Designing a minibinder for the molybdenum cofactor biosynthesis protein MoaE

The target was molybdenum cofactor biosynthesis protein MoaE from a Thermoplasmatota archaeon.

Target sequence: MDDESEERVIVTEDDFKIDDLKEKVISEKDGAVSVFNGLVRNKNKGQKIKKLELQRYEGMTEDELEKVRDEAVNNFKVNDVLLLHRYGELDIGDNIVGIVVTASHREPAFEACRYCIDRIKEKVPLWKKETPEGGEARWLGEEKEEG

Starting binder sequence: QLFFNNPKEQKKAFDIVYDKLKEYVEEQKRKGKKLTDKELAAAARRIAREEFEKTLSPEQLKDVYSPENQEKLHEFVMFIASRYLQQFEGDDIY

Predicted starting complex, target first:
Amino acid sequence: MDDESEERVIVTEDDFKIDDLKEKVISEKDGAVSVFNGLVRNKNKGQKIKKLELQRYEGMTEDELEKVRDEAVNNFKVNDVLLLHRYGELDIGDNIVGIVVTASHREPAFEACRYCIDRIKEKVPLWKKETPEGGEARWLGEEKEEG
Amino acid sequence: QLFFNNPKEQKKAFDIVYDKLKEYVEEQKRKGKKLTDKELAAAARRIAREEFEKTLSPEQLKDVYSPENQEKLHEFVMFIASRYLQQFEGDDIY
């Protein structure tokens, strides 16, 4: 049994290709595939080039992403849903998120795909890591409680 | 089951503390005060403690504040504070 071929919710530092994700979920029953692919943009408040660093909250991020998939599968007439989100240090043009929805017909494919990205933004804990000027990356307000 | 071994309980607490933090910050804005990042983190930490004292068992509470969980507790609080600040960034990642 190939357990990787059954994986439908992926949280990873590793890059991916949308076509690989599509191949995992598309079947002969599908008449439509809807895809969202989020990418790192080169614009960030007037600066030329900026890396994006994303943090996940281990356990919680994965569980919440699984809930988004379950909602999409249960509330829309779709055949399959695969969600992949990256974390870590990302460069301009890198993939951030991949959503693949397969369905017999186009309308539920579009609707579920939109639902997934909106719910990910709303519920799934994935945050930018802040880096102070001239220093190491740190969490906001980092001080020892004991003083 | 202990708090830091239960992702679902962590998310529930996260959402509650986050909503209360938003409410607290809005109250401070009505009083004309803008919180610094350090004050925001301190508020998140205080609100988290209040929520834990209301909802966790004595065993869970002792564990959350134990020396071996200091880093996990810090991360929990900082993710809440960071989520609040990120909502005001004018350039979403997607």

All structures and effects described here come from a structural model and, though plausible, have not been verified by experiment.

The first trial introduced Q10F, F14M and R83K into the starting binder, the initial reference, and was predicted to bind worse. Q10 had hydrogen-bonded to target Y57, F14 had lain against target M60 and W127, and R83 had bonded to the backbone of target E122. The variant could not be placed reliably on the target, so its contacts were unknown.

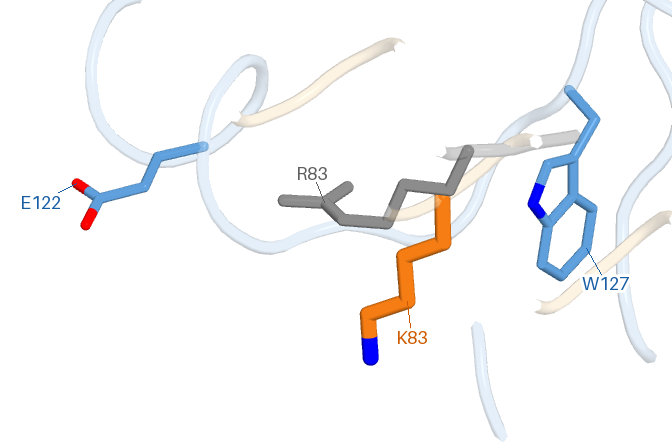
R83K beside target E122 and W127, with the old side chain in gray, the new one in orange and target residues in blue. The close-ups each come from a single predicted structure, whose polar contacts are dashed; a bond that most other predictions lack is treated as absent in the text.

K11H, F79L and R83Q were together predicted to be neutral. H11 stayed on target M60, trading E64 for D63. The smaller L79 kept target Y57 and W127 and reached P125, but gave up Q55, R56 and W139, while Q83 hydrogen-bonded to the backbone of target K121 and E122. Gains and losses may have cancelled, and the reference stood.

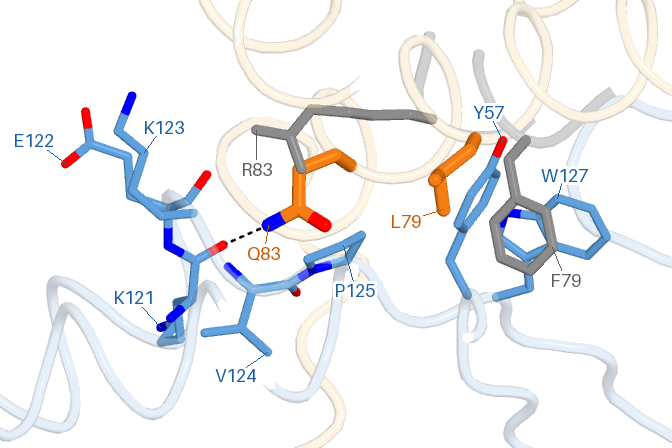
F79L and R83Q with target Y57, K121 to P125 and W127.

The combination of F14D, K72Q and A81M was expected to be a weaker binder. Neither K72 nor A81 had engaged the target much, whereas F14 had covered target M60 and W127. A carboxylate against those nonpolar side chains was the likeliest culprit, although there was no trustworthy model of the complex to confirm it.

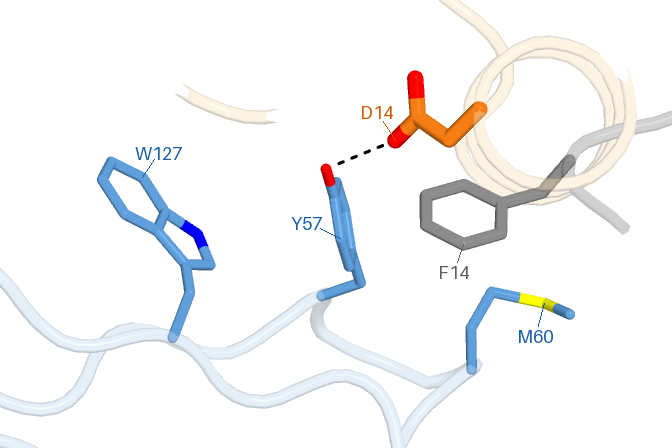
F14D with target Y57, M60 and W127.

Pairing K11L with G90L was predicted to be deleterious. K11 had rested against target M60 and E64, while G90, in the binder's C-terminal loop, had no consistent contact. Replacing a glycine can restrict how a loop turns, but the variant's placement was too uncertain to implicate either substitution.

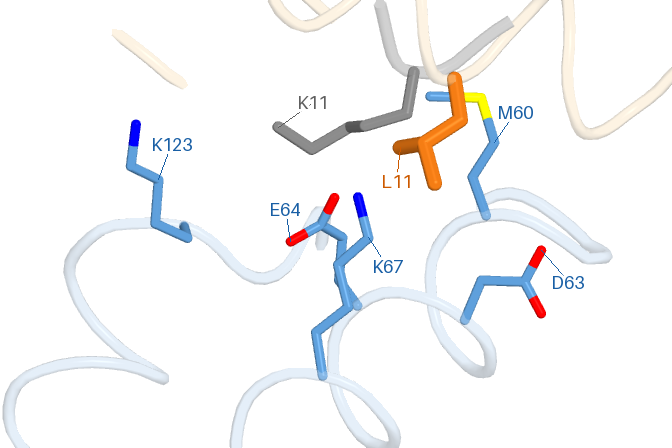
K11L with target M60, D63, E64, K67 and K123.

With K11M and R83L, the binder was predicted to bind far more tightly, and this became the reference. M11 lay against target M60 and D63. L83, in helix 4, gave up arginine's hydrogen bond to the target backbone and its contact with W127, settling along target E122, K123 and V124. The whole binder shifted, bringing its F14 onto target P125 and its M78 onto W127. A compact, uncharged side chain near K123 may have allowed this new seating, though the substitutions were not tested separately.

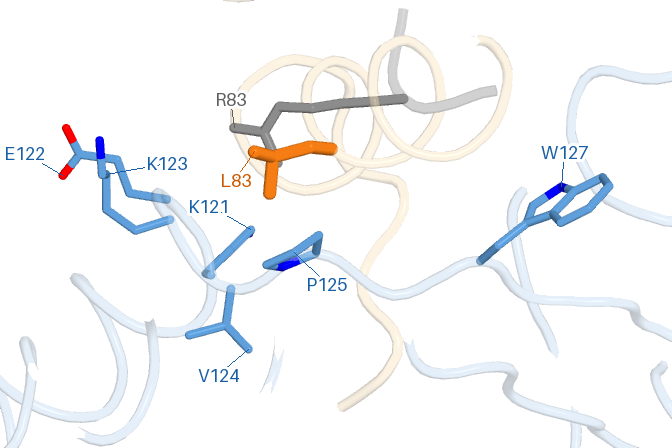
R83L with target K121 to P125 and W127.

D91Y and Y94A, both in the binder's C-terminal loop, were expected to reduce affinity. Y91 retained contact with target K45 and added L140. Y94, however, had filled a hydrophobic pocket formed by target F36, I96, V97 and I117, and alanine reached only F36. Emptying that pocket was the more plausible cause.

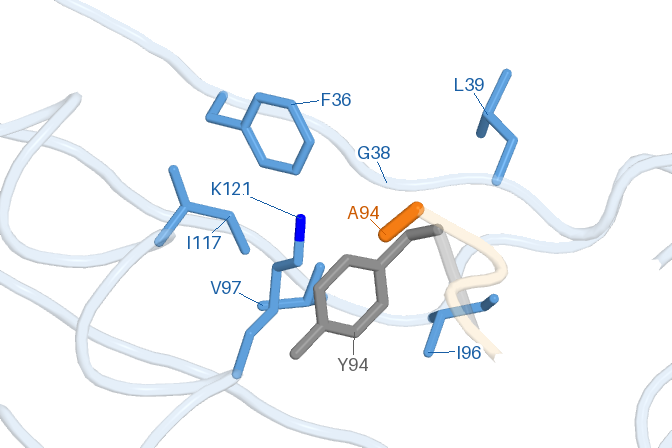
Y94A with target F36, G38, L39, I96, V97, I117 and K121.

Next came M11K and Q86R, which were predicted to be beneficial and were carried forward. The restored K11 still touched target M60 and formed a salt bridge with E64, despite the nearby K67. In the shifted complex, Q86 had hydrogen-bonded to the backbone of target I120, K121 and V124; R86 kept these bonds and extended them to L126. A guanidinium group is well suited to donating to such a cluster of carbonyls. Either change could have helped, but M11 was evidently not needed to sustain the earlier gain.

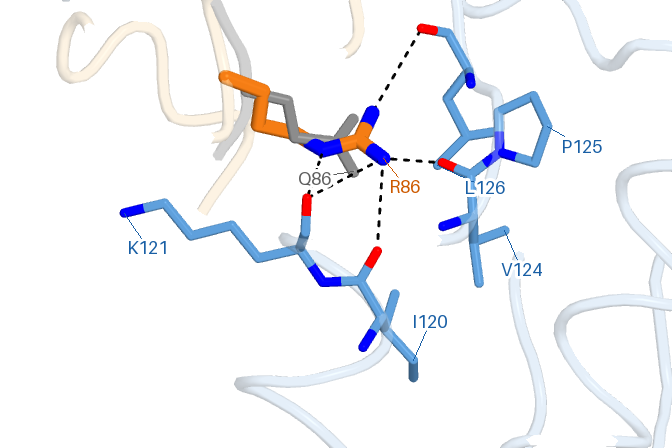
Q86R with target I120, K121, V124, P125 and L126.

E75K, Q87V and D91N gave a design expected to be a stronger binder, and it took over as the reference. E75 had lain against target W127, whereas K75 hydrogen-bonded to Q55. V87 sat on target E122 as glutamine had. N91 replaced a salt bridge to target K128 with a hydrogen bond, and the binder's R86 lost its bond to I120. Making the binder less negative may have suited this acidic target, but the contacts did not single out a cause.

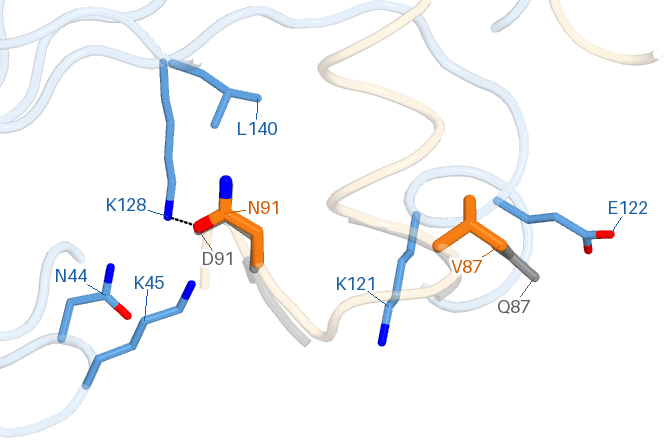
D91N and Q87V with target N44, K45, K121, E122, K128 and L140.

F79H, F88Y and N91Y were predicted to leave affinity about the same and were not kept. H79 preserved phenylalanine's contacts with target R56, Y57, P125, L126 and W127, losing only Q55, which suggested that another flat ring could serve. Binder residue 88 stayed clear of the target, and Y91 exchanged the hydrogen bond to target K128 for packing against K45 and L140.

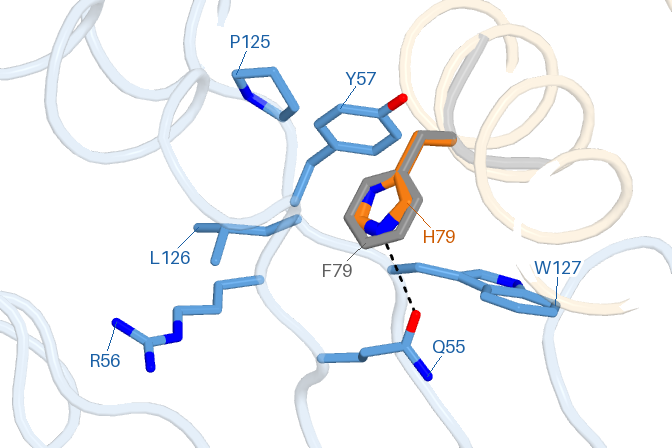
F79H with target Q55 to Y57 and P125 to W127.

A variant carrying R86A and Y94L was predicted to bind more weakly. Alanine could make none of R86's hydrogen bonds to the target backbone and only grazed K121. L94 still reached target I96, V97 and I117, but not F36 or H85. Both substitutions shrank a well-engaged side chain, and either could have accounted for the decline.

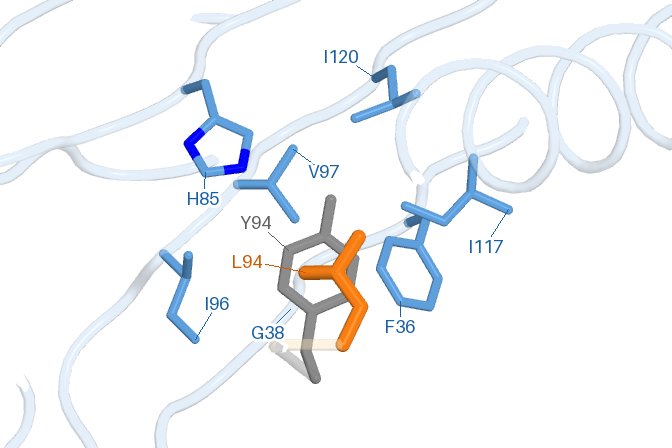
Y94L with target F36, G38, H85, I96, V97, I117 and I120.

For P7R with N91Y, the predicted effect was neutral. Proline had made no lasting contact in the reference, while R7 reached target G59 and formed a salt bridge with D63. Y91 again left target K128 for K45 and L140. Salt bridges at the edge of an interface often contribute little because water competes for them, which may have been the case here. The reference was unchanged.

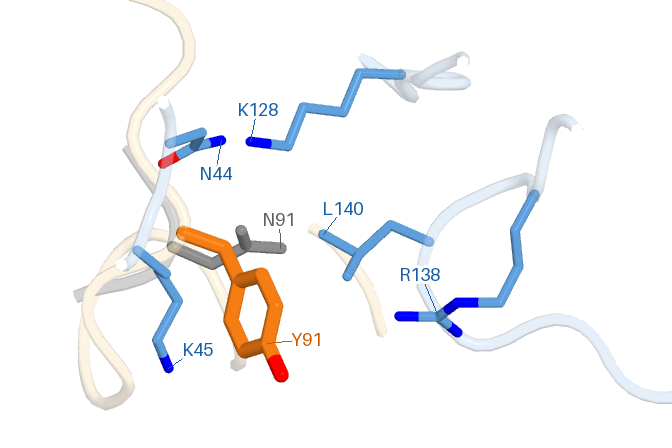
N91Y with target N44, K45, K128, R138 and L140.

K75Q and L83H were expected to lower affinity. Q75 kept the hydrogen bond to target Q55. L83 had only brushed target K121 to V124, whereas H83 bonded to the E122 backbone and leaned on K123. Meanwhile, the binder's R86 lost its bond to target K121, V87 left E122 and N91 let go of K128. Histidine may have gained its hydrogen bond by displacing its neighbours, although the lost charge at position 75 could also have mattered.

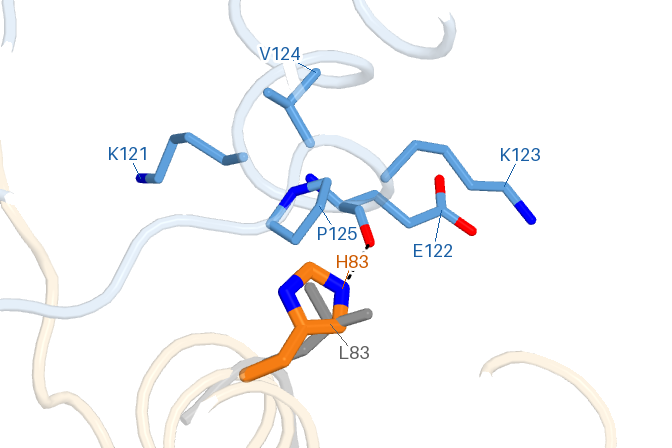
L83H with target K121 to P125.

Combining S82R, L83Y and R86V was predicted to be strongly deleterious. The small S82 had sat against target W127 and hydrogen-bonded to it, L83 had skimmed target K121 to V124, and R86 had gripped the target backbone. No credible complex emerged. Adding bulk at positions 82 and 83 while removing the arginine probably spoiled the fit of this face of helix 4.

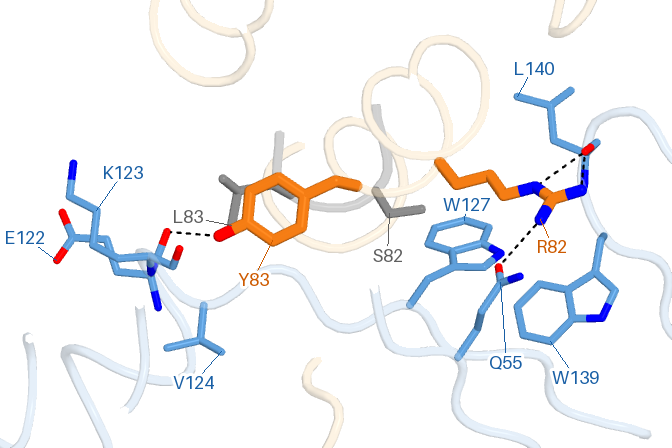
S82R and L83Y with target Q55, E122 to V124, W127, W139 and L140.

With F79H and S82N, little change in affinity was expected, and neither was retained. H79 again kept phenylalanine's partners apart from target Q55. N82 lost serine's hydrogen bond to target W127 but stayed against the ring, and also touched L140 and bonded to its backbone. A modestly larger polar residue therefore seemed to fit.

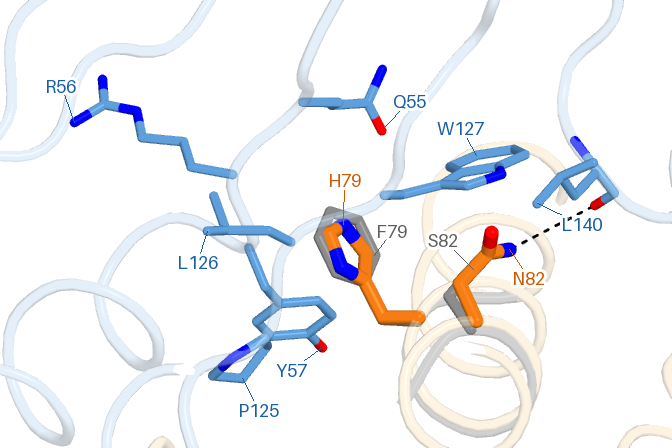
F79H and S82N with target Q55 to Y57, P125 to W127 and L140.

The trial of K75T, L83R and L85K was predicted to bind much worse. T75 touched target Y57 instead of bonding to Q55, and K85 lost leucine's hydrophobic contact with target L140. R83 regained its bond to the target E122 backbone but put a positive charge beside K123, and the binder's F14 came off target P125. This partly undid what had accompanied R83L and supported a preference for leucine, though the other losses could have contributed.

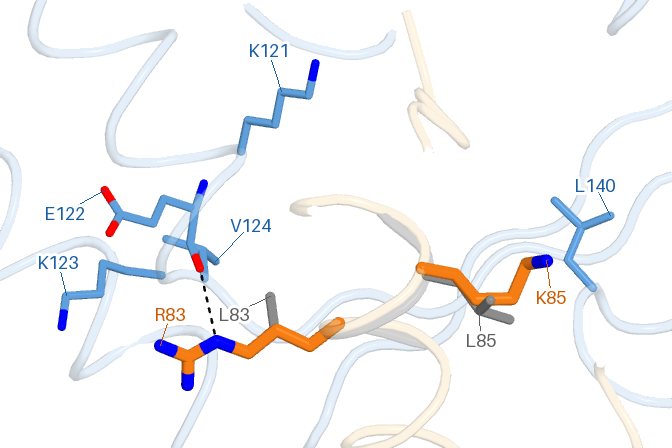
L83R and L85K with target K121 to V124 and L140.

A42R together with F79H was predicted to make no appreciable difference, so the reference remained. Position 42, in the binder's helix 2, made no stable contact as either alanine or arginine. H79 occupied its usual site between target Y57 and W127, making this the clearest indication that histidine was tolerated there without being an improvement.

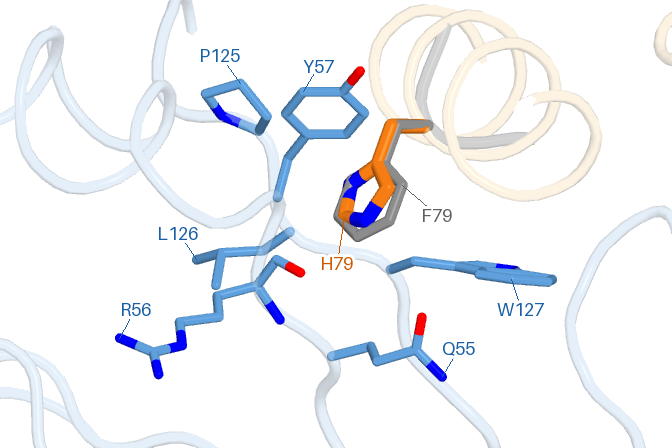
F79H with target Q55 to Y57 and P125 to W127.

F79E and I93R were expected to reduce affinity sharply. F79 had nestled among target Y57, P125, W127 and their neighbours, and I93 had contacted target L54, I96 and L126. The model found no dependable arrangement for the variant. Each substitution put a charge into a largely hydrophobic site, where shedding water would probably be costly.

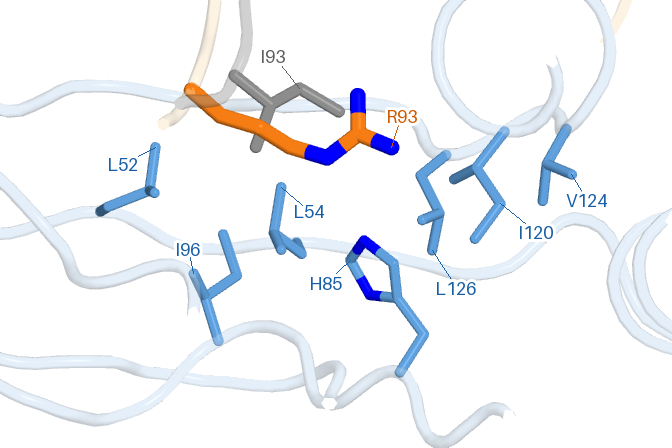
I93R with target L52, L54, H85, I96, I120, V124 and L126.

The binder with K11E and M78I was predicted to bind far more weakly. E11 lost lysine's salt bridge with target E64 and gained one with K67, but now sat close to the acidic D63 and E64, as did the binder's D15 to E64. I78 kept methionine's contact with target W127 and added L140, while the binder's Y94 lost target F36. Charge repulsion was the most apparent explanation, though an effect of the branched isoleucine could not be excluded.

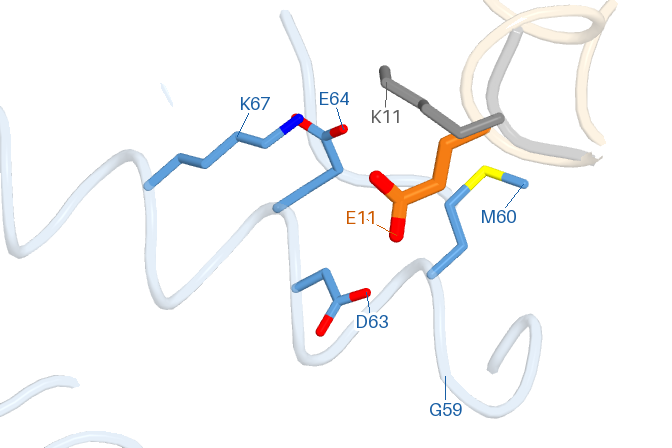
K11E with target G59, M60, D63, E64 and K67.

The best design overall was the reference established by E75K, Q87V and D91N, which also carried R83L and Q86R. It was predicted to bind far better than the starting binder, with a confidently modelled interface.

Final binder sequence: QLFFNNPKEQKKAFDIVYDKLKEYVEEQKRKGKKLTDKELAAAARRIAREEFEKTLSPEQLKDVYSPENQEKLHKFVMFIASLYLRVFEGNDIY

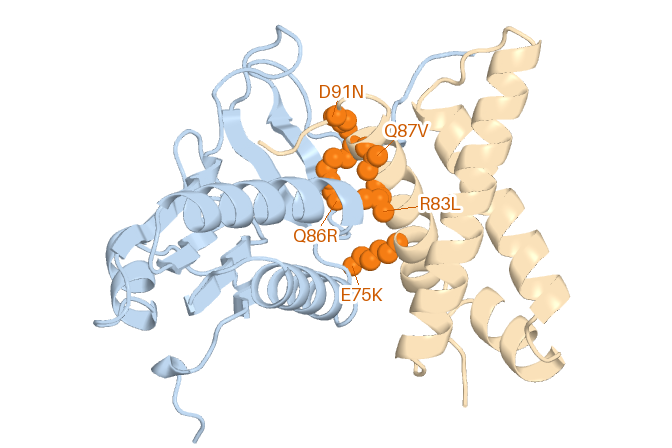
The final complex, with the target in pale blue, the binder in pale orange and side chains that differ from the start as orange spheres.

Since substitutions were always made in groups, the preferences of individual positions remained inferences. The predictions favored an interface carried by the binder's helix 4 and C-terminal loop. In the helix, they favored a ring at position 79, phenylalanine or histidine, between target Y57 and W127; a small polar residue at 82 against W127; leucine at 83 beside K123; a hydrophobic residue at 85 on L140; and arginine at 86 to bond with the target backbone from K121 to L126. In the loop, they favored isoleucine at 93 against target L54, I96 and L126, and tyrosine at 94 to fill the pocket between F36 and I117.

Helix 1 supported this core, with Q10 on target Y57, F14 on M60 and P125, and lysine at 11 paired with E64. Binder positions 7, 42, 88 and 91 appeared permissive. The predictions argued against an acid at position 11, charges at the nonpolar positions 14, 79, 85 and 93, basic or aromatic residues at 83, a bulky residue at 82, and smaller side chains at 86 or 94.